How does a small helical protein grip a surface made of strands and loops, where aromatic rings lie among charged and polar groups? It has to cover greasy patches while giving the polar atoms it buries something to replace water. The target here is a WG repeat-containing protein from Paenibacillus.

Target sequence: MSGEFVIPPKYYQVKEFSEGLAGTRKKKGGKWGYVDSSGKEVIKYKYQSVWVFENGVAPFENKDKYGYMNKEGNHIWNNVFSTASEFKNGLGLVTYNGEWGYVDGQGNWVYKLKNFNLLH

The starting binder is a 90-residue miniprotein: DEKGFYVDLADYPELDKAIDELLKVLEKEYPDDPNYKAAKDLVENSGGVVNITKLYKLLLRVYRSSSKPSPEFRSLFDRFIDIAVSILQQ

The two are predicted to dock like this:
Amino acid sequence: MSGEFVIPPKYYQVKEFSEGLAGTRKKKGGKWGYVDSSGKEVIKYKYQSVWVFENGVAPFENKDKYGYMNKEGNHIWNNVFSTASEFKNGLGLVTYNGEWGYVDGQGNWVYKLKNFNLLH
Amino acid sequence: DEKGFYVDLADYPELDKAIDELLKVLEKEYPDDPNYKAAKDLVENSGGVVNITKLYKLLLRVYRSSSKPSPEFRSLFDRFIDIAVSILQQ
């Protein structure tokens, strides 16, 4: 085999499938998107990081902040959080301005763990 | 000087132990990860009073760096989060 022939890998990294989608990137240091079980690109490769879909919602990272998107790639929350967990039981654990709290899949704050300036 | 939830680990030995166990697993599984190194430095330079919000962000980046975290890392990370949330609810 000559040294000029390259067989590019399909993916450098693939997250676990959940709810029919898996986060993937094509090269180390590359942007993330999502594919379905057939390998079809469903959400474009444009995110700094992604995680798994749970309850129809997945966290994404851009510009060193986290948000949430639905399975069509539409943002439920823009990238405003310092961290954003995967959803569990319909809620995501987030941090914002050093404070911790829970948000839902409809763009609402549900509970704040410390009565601090997350409200103001 | 950074915003966040600060904990004196002397007052919360279960959290101290959870952090120690996490860092030991990360030393084995992610020794060269810059977020692991930053997390280790944060804890070691804290004088025992740790910004848990900042630590959580660093640990989350390590957690998401692979396709699938090991079961040991996942279990210890979940335990760390549970303890931190429990302290915040006091």
């Amino acid at each position: 085999m000559s040294g000029e022939f390259v067989i590019p890998p399909k993916y450098y990294q693939v997250k676990e499938f959940s709810e029919g989608l898996a986060g993937t990137r094509k090269k180390k240091g590359g942007k993330w998107g999502y594919v379905d079980s057939s390998g079809k690109e469903v959400i474009k490769y444009k995110y700094q990081s992604v995680w798994v879909f749970e309850n129809g919602v997945a966290p994404f990272e851009n510009k060193d902040k986290y948000g949430y998107m639905n399975k069509e790639g539409n943002h439920i929350w823009n990238n405003v959080f310092s961290t954003a967990s995967e959803f569990k039981n319909g809620l995501g654990l987030v941090t914002y301005n050093g404070e911790w709290g829970y948000v839902d899949g409809q763009g609402n704050w549900v509970y704040k763990l410390k009565n601090f300036n997350l409200l103001h | 000087d950074e915003k966040g939830f600060y904990v004196d680990l002397a007052d919360y030995p279960e959290l101290d132990k959870a952090i120690d166990e996490l860092l030991k697993v990360l030393e084995k599984e992610y020794p060269d990860d810059p977020n692991y190194k930053a997390a280790k430095d944060l804890v070691e330079n804290s004088g025992g009073v740790v910004n848990i919000t900042k630590l959580y962000k660093l640990l989350l980046r390590v957690y998401r760096s692979s396709s699938k975290p090991s079961p040991e890392f996942r279990s210890l990370f979940d335990r760390f989060i549970d303890i931190a949330v429990s302290i915040l609810q006091q």

All structures here are computed, and each effect reflects a model's assessment of the interface rather than a measurement. Every design is built from and compared with the best so far, called the working design.

## Design 1: position 74

What happens if we change R to G at position 74, in the binder's fourth helix?

Prediction: Computed binding stays about level. R74 forms a salt bridge with the target's E86, whereas glycine makes no lasting contact. The bridge seems to contribute little, perhaps because water competes for both charges. The starting binder remains the working design.

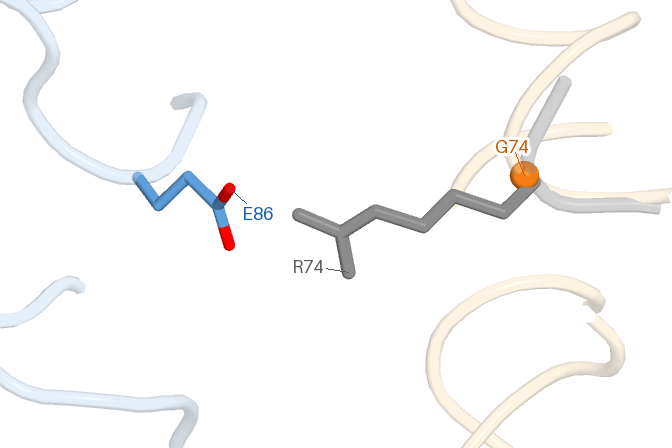
R to G at position 74 beside the target's E86, with the old side chain gray, the new one orange and target residues blue. Throughout, dashed lines are the polar contacts of just the one model drawn; the text follows the consensus of the predictions, so the two can differ.

## Design 2: positions 5 and 64

What about F to V at position 5, in a loop, together with R to Y at position 64, in the third helix?

Prediction: The pair is predicted to improve binding. Binder R64 rests on the target's W51 and hydrogen bonds to its A84 backbone. Tyrosine does both, and also packs against target P59 and Y66 and bonds to the E86 backbone. A broad ring tipped with a hydroxyl plausibly suits this partly aromatic, partly polar patch.

Binder F5 only grazes target G98 and W100, while valine settles against L118. The two changes arrive together, so neither can claim the gain alone. Both enter the working design.

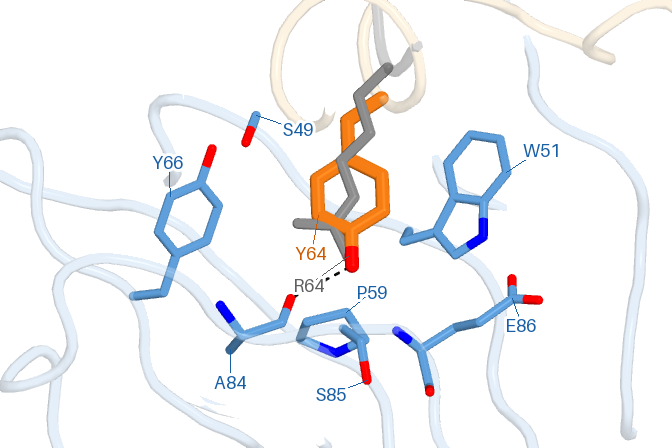
R to Y at position 64, with target residues including W51, P59, Y66, A84 and E86.

## Design 3: positions 56 and 67

How does the binder respond to Y to S at position 56, in the third helix, plus S to M at position 67, in the following loop?

Prediction: Predicted binding is far weaker, and the changes are dropped. Binder Y56 lies across target T83, L93, T95 and W100, and binder S67 hydrogen bonds to Q13 and the V14 backbone. Serine cannot cover a ring's area, and methionine has no hydroxyl. Either loss could matter, but the model finds no reliable placement for this binder, so its new contacts are unknown.

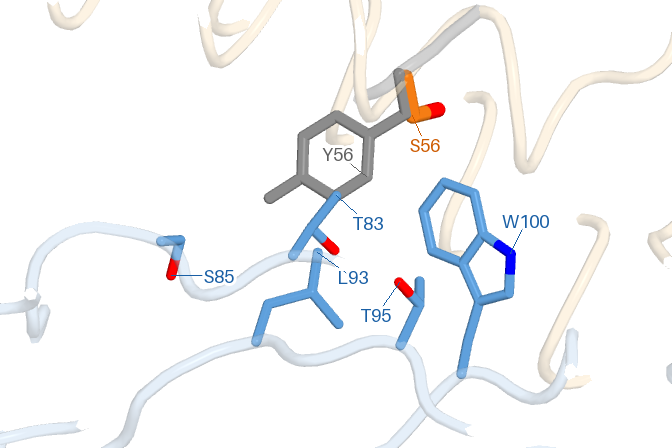
Y to S at position 56, laid onto the earlier design's pose, near target T83, L93, T95 and W100.

## Design 4: position 68

What does K to R at position 68, in that same loop, do?

Prediction: The swap is predicted to be harmless, with no clear gain. Both side chains lie against the target's E16 and form a salt bridge with it, so either positive group appears to serve. Lysine stays.

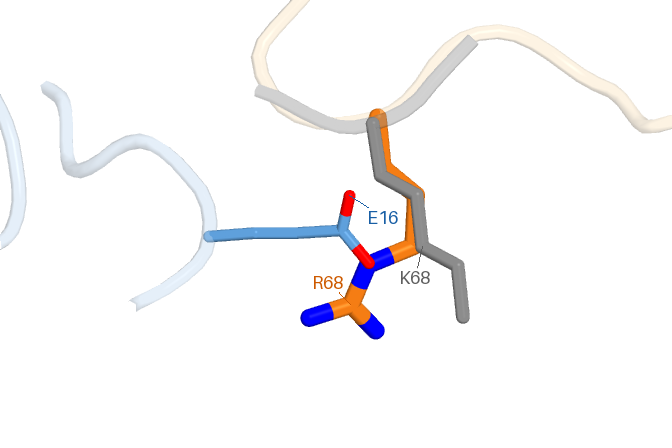
K to R at position 68 beside the target's E16.

## Design 5: position 65

And S to A at position 65, at the end of the third helix?

Prediction: Computed binding hardly moves. This residue hydrogen bonds to the target's Q13 through its own backbone, which alanine does equally well. That probably explains why the hydroxyl is dispensable. The working design is unchanged.

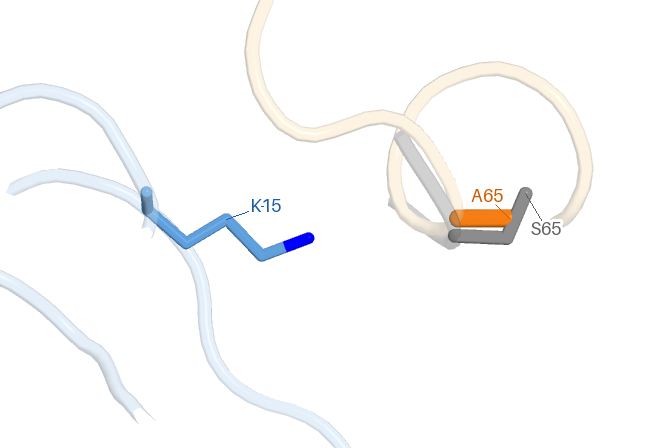
S to A at position 65 near the target's K15.

## Design 6: position 56

What follows from Y to H at position 56?

Prediction: Predicted binding is much the same. Histidine gives up tyrosine's packing on target L93 and T95, but still covers T83 and W100 and adds a hydrogen bond to T83. A smaller, more polar ring seems sufficient, with the new bond perhaps offsetting the lost surface. We keep tyrosine.

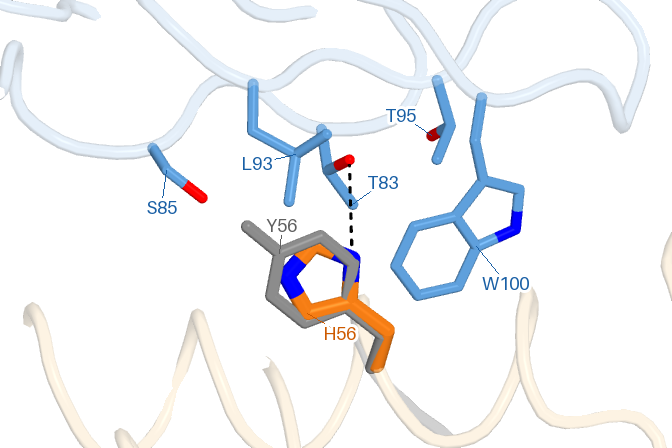
Y to H at position 56, with target T83, L93, T95 and W100.

## Design 7: position 57

How does K to L at position 57, in the third helix, fare?

Prediction: The change is predicted to be neutral and is not adopted. Lysine packs against target S82 and T83 and hydrogen bonds to the target's D64 backbone. Leucine retains only the T83 contact, and binder R61 also loses its salt bridge to D64. These polar links appear to be expendable.

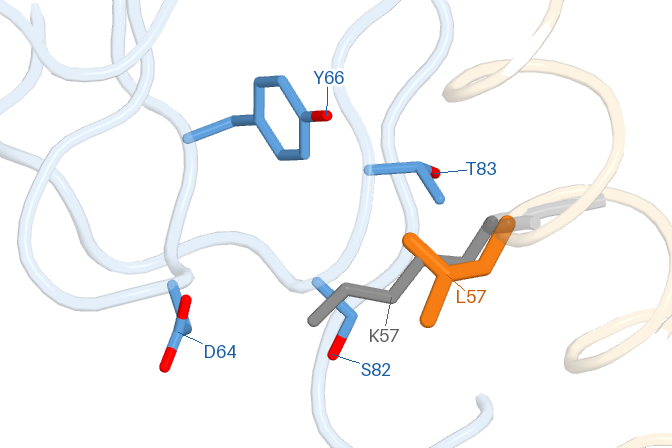
K to L at position 57, with target D64, Y66, S82 and T83.

## Design 8: positions 88 and 89

What if the fourth helix takes L to F at position 88 and Q to A at position 89?

Prediction: Computed binding goes neither clearly up nor down. Phenylalanine meets the same target residues as leucine, W100 and L113. Glutamine packs on L113, but alanine only brushes it and Y111. Binder Y56 also leaves target L93, and binder A84 leaves W100. The changes may each be minor or may cancel, and neither is kept.

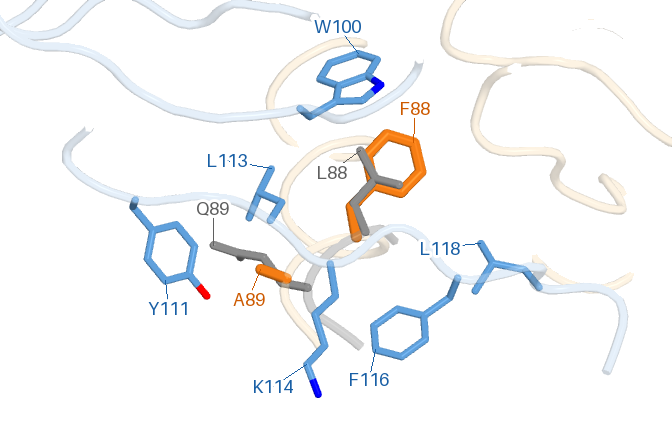
L to F at position 88 and Q to A at position 89, with target residues including W100, Y111 and L113.

## Design 9: position 60

What is the effect of L to F at position 60, in the third helix?

Prediction: The complex is predicted to be about as stable as before. Leucine touches the target's T83, and phenylalanine extends to its Y66 and A84 as well. Meanwhile binder T53 shifts from target T95 to W100, and binder Y56 and K57 each lose a contact. The ring may simply redistribute the packing. Leucine stays.

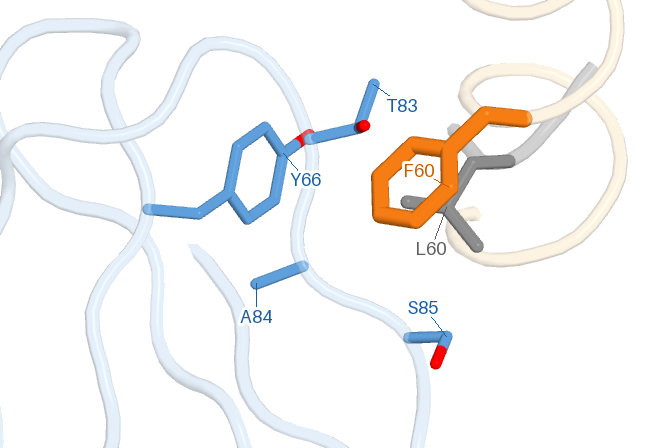
L to F at position 60, with target Y66, T83, A84 and S85.

## Design 10: positions 53 and 64

Where do T to I at position 53 and Y to V at position 64, both in the third helix, take us?

Prediction: Together they are predicted to destabilize the complex severely, and both are discarded. At binder position 64, valine keeps only the main-chain bond to target K15. Packing on target W51, P59 and Y66 disappears, as do the bonds to the A84 and E86 backbone.

At position 53, isoleucine packs against target W100 but loses threonine's hydrogen bond to it and the contact with T95. Valine's short reach is a likely cause, although this design cannot separate the two changes.

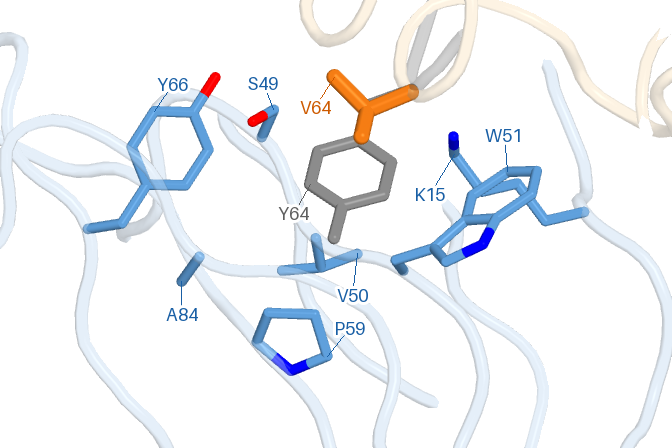
Y to V at position 64, with target residues including K15, W51, P59, Y66 and A84.

## Design 11: position 4

What comes of G to F at position 4, in the binder's opening loop?

Prediction: Predicted binding is essentially unchanged. Glycine skims target G98 and N117, and phenylalanine skims only N117, while a few contacts elsewhere come and go. The ring apparently finds no surface to settle on, and glycine remains.

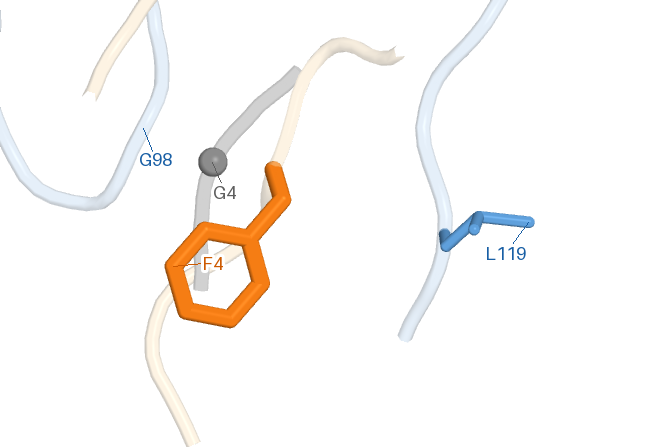
G to F at position 4 near target G98 and L119.

## Design 12: position 60

How about L to E at position 60?

Prediction: This change is predicted to be harmless but no help. Like leucine, glutamate packs on the target's T83, and it adds a hydrogen bond to the target's A84 backbone. Binder K57 loses its links to target D64 and S82. Since leucine, phenylalanine and glutamate fare alike, a side chain that reaches T83 may be enough. The working design stands.

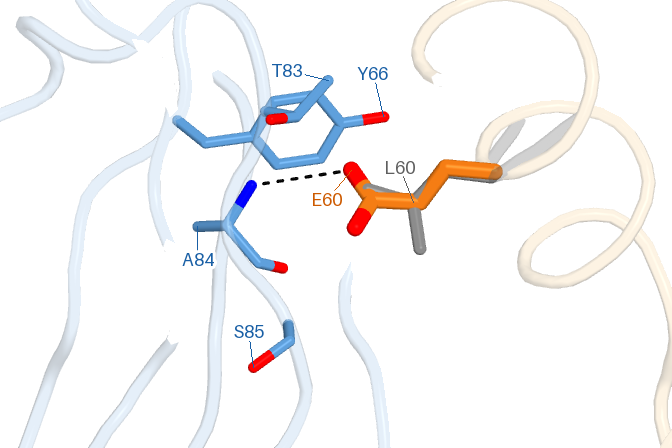
L to E at position 60, with target Y66, T83, A84 and S85.

## Design 13: position 5

What does V to L at position 5 bring?

Prediction: Computed binding goes up, and leucine joins the working design. Valine packs against the target's L118, whereas leucine only grazes W100, so the direct contacts do not explain the gain. Elsewhere, binder T53 gains packing on target W100 and binder K57 bonds to the S82 backbone, while binder Y56 leaves L93. A subtle reseating of the third helix is possible but unproven.

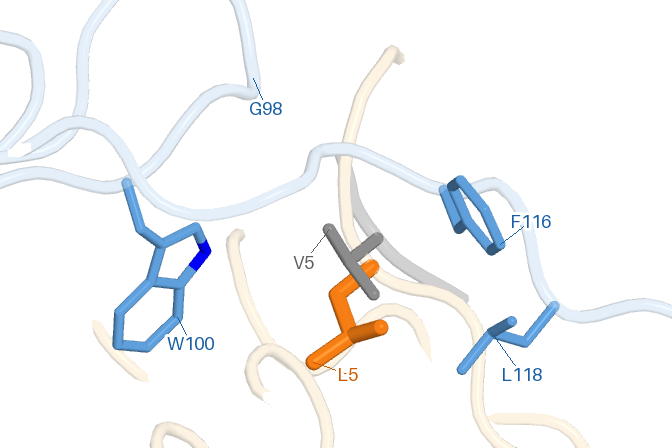
V to L at position 5, with target G98, W100, F116 and L118.

## Design 14: position 64

What should we expect from Y to N at position 64?

Prediction: Asparagine is predicted to impair binding greatly, so tyrosine stays. Only the main-chain bond to target K15 survives. The packing on target W51, P59 and Y66 is gone, along with the bonds to the A84 and E86 backbone.

This time the position changes alone. Polar asparagine loses the same contacts as greasy valine, while the longer arginine and tyrosine both reach W51 and A84. The patch therefore seems to require reach, whatever a short side chain's polarity.

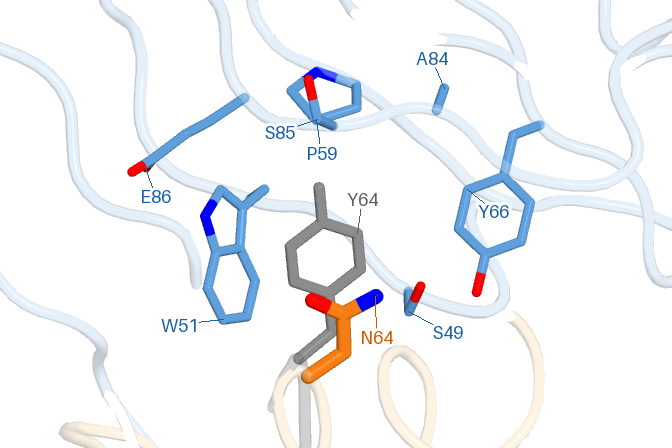
Y to N at position 64, with target residues including W51, P59, Y66, A84 and E86.

## Design 15: position 1

How does D to Q at position 1, the binder's first residue, turn out?

Prediction: Computed binding holds steady. Neither residue makes a persistent contact with the target, so removing the charge presumably goes unnoticed at the interface. Aspartate is retained.

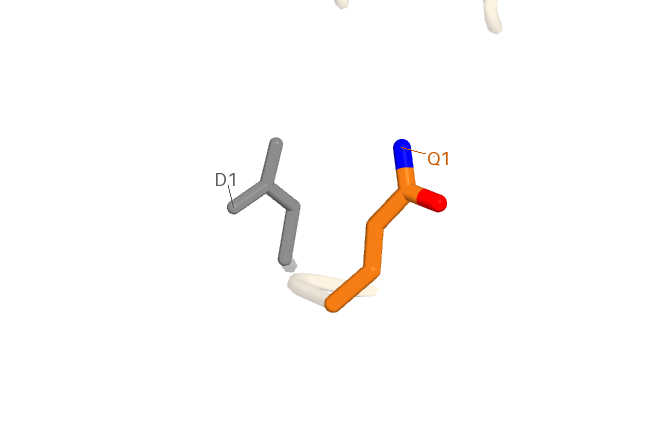
D to Q at position 1, with no target residue close enough to be drawn.

## Design 16: positions 52 and 85

What results from I to V at position 52, in the third helix, with V to Y at position 85, in the fourth?

Prediction: The combination is predicted to be harmful and is set aside. Binder I52 lightly touches target W100, and valine loses even that. At binder position 85, tyrosine keeps valine's packing on target L113 and adds Y102, but binder A84 loses W100 and binder Q89 loses L113. The bulky ring may displace its neighbours, or the shorter valine may loosen the packing, and we cannot tell which.

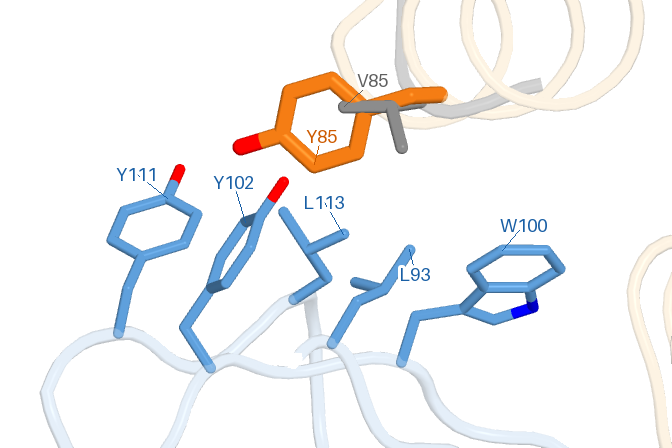
V to Y at position 85, with target residues including W100, Y102 and L113.

## What the target asks of a binder

The best overall is design 13, whose predicted binding is far stronger than the starting binder's, with a confidently modelled interface. It differs from the start by F to L at position 5 and R to Y at position 64.

Final sequence: DEKGLYVDLADYPELDKAIDELLKVLEKEYPDDPNYKAAKDLVENSGGVVNITKLYKLLLRVYYSSSKPSPEFRSLFDRFIDIAVSILQQ

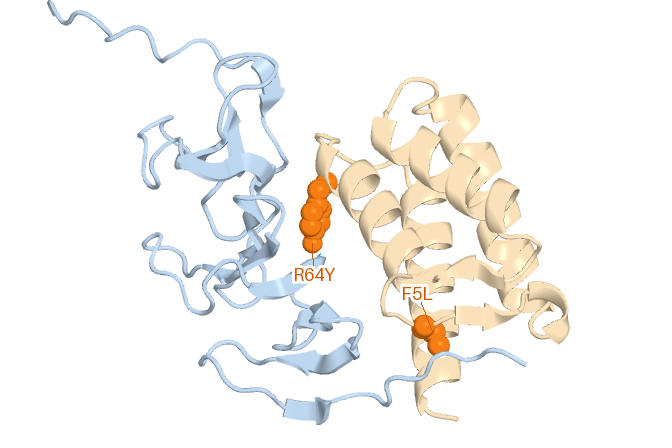
The final complex, with the target pale blue, the binder pale orange and side chains that differ from the start as orange spheres.

The predictions most clearly favor a long side chain at binder position 64, with tyrosine the best of those tried. It covers target W51, P59 and Y66 while hydrogen bonding to the backbone of A84 and E86. Short residues there are the main thing to avoid.

A second patch, around target T83 and W100, accepts tyrosine or histidine at binder position 56, with T53 hydrogen bonding alongside. Binder A84, V85 and L88 extend the nonpolar cover over target W100 and L113. Leucine is favored over valine at position 5, for reasons that remain unclear.

The predictions argue against pairing serine at 56 with methionine at 67, or valine at 52 with tyrosine at 85, without singling out either partner. They leave latitude at binder positions 1, 4, 57, 60, 65, 68 and 74. Above all, they favor a binder that covers the target's aromatic patches and satisfies the polar backbone beside them.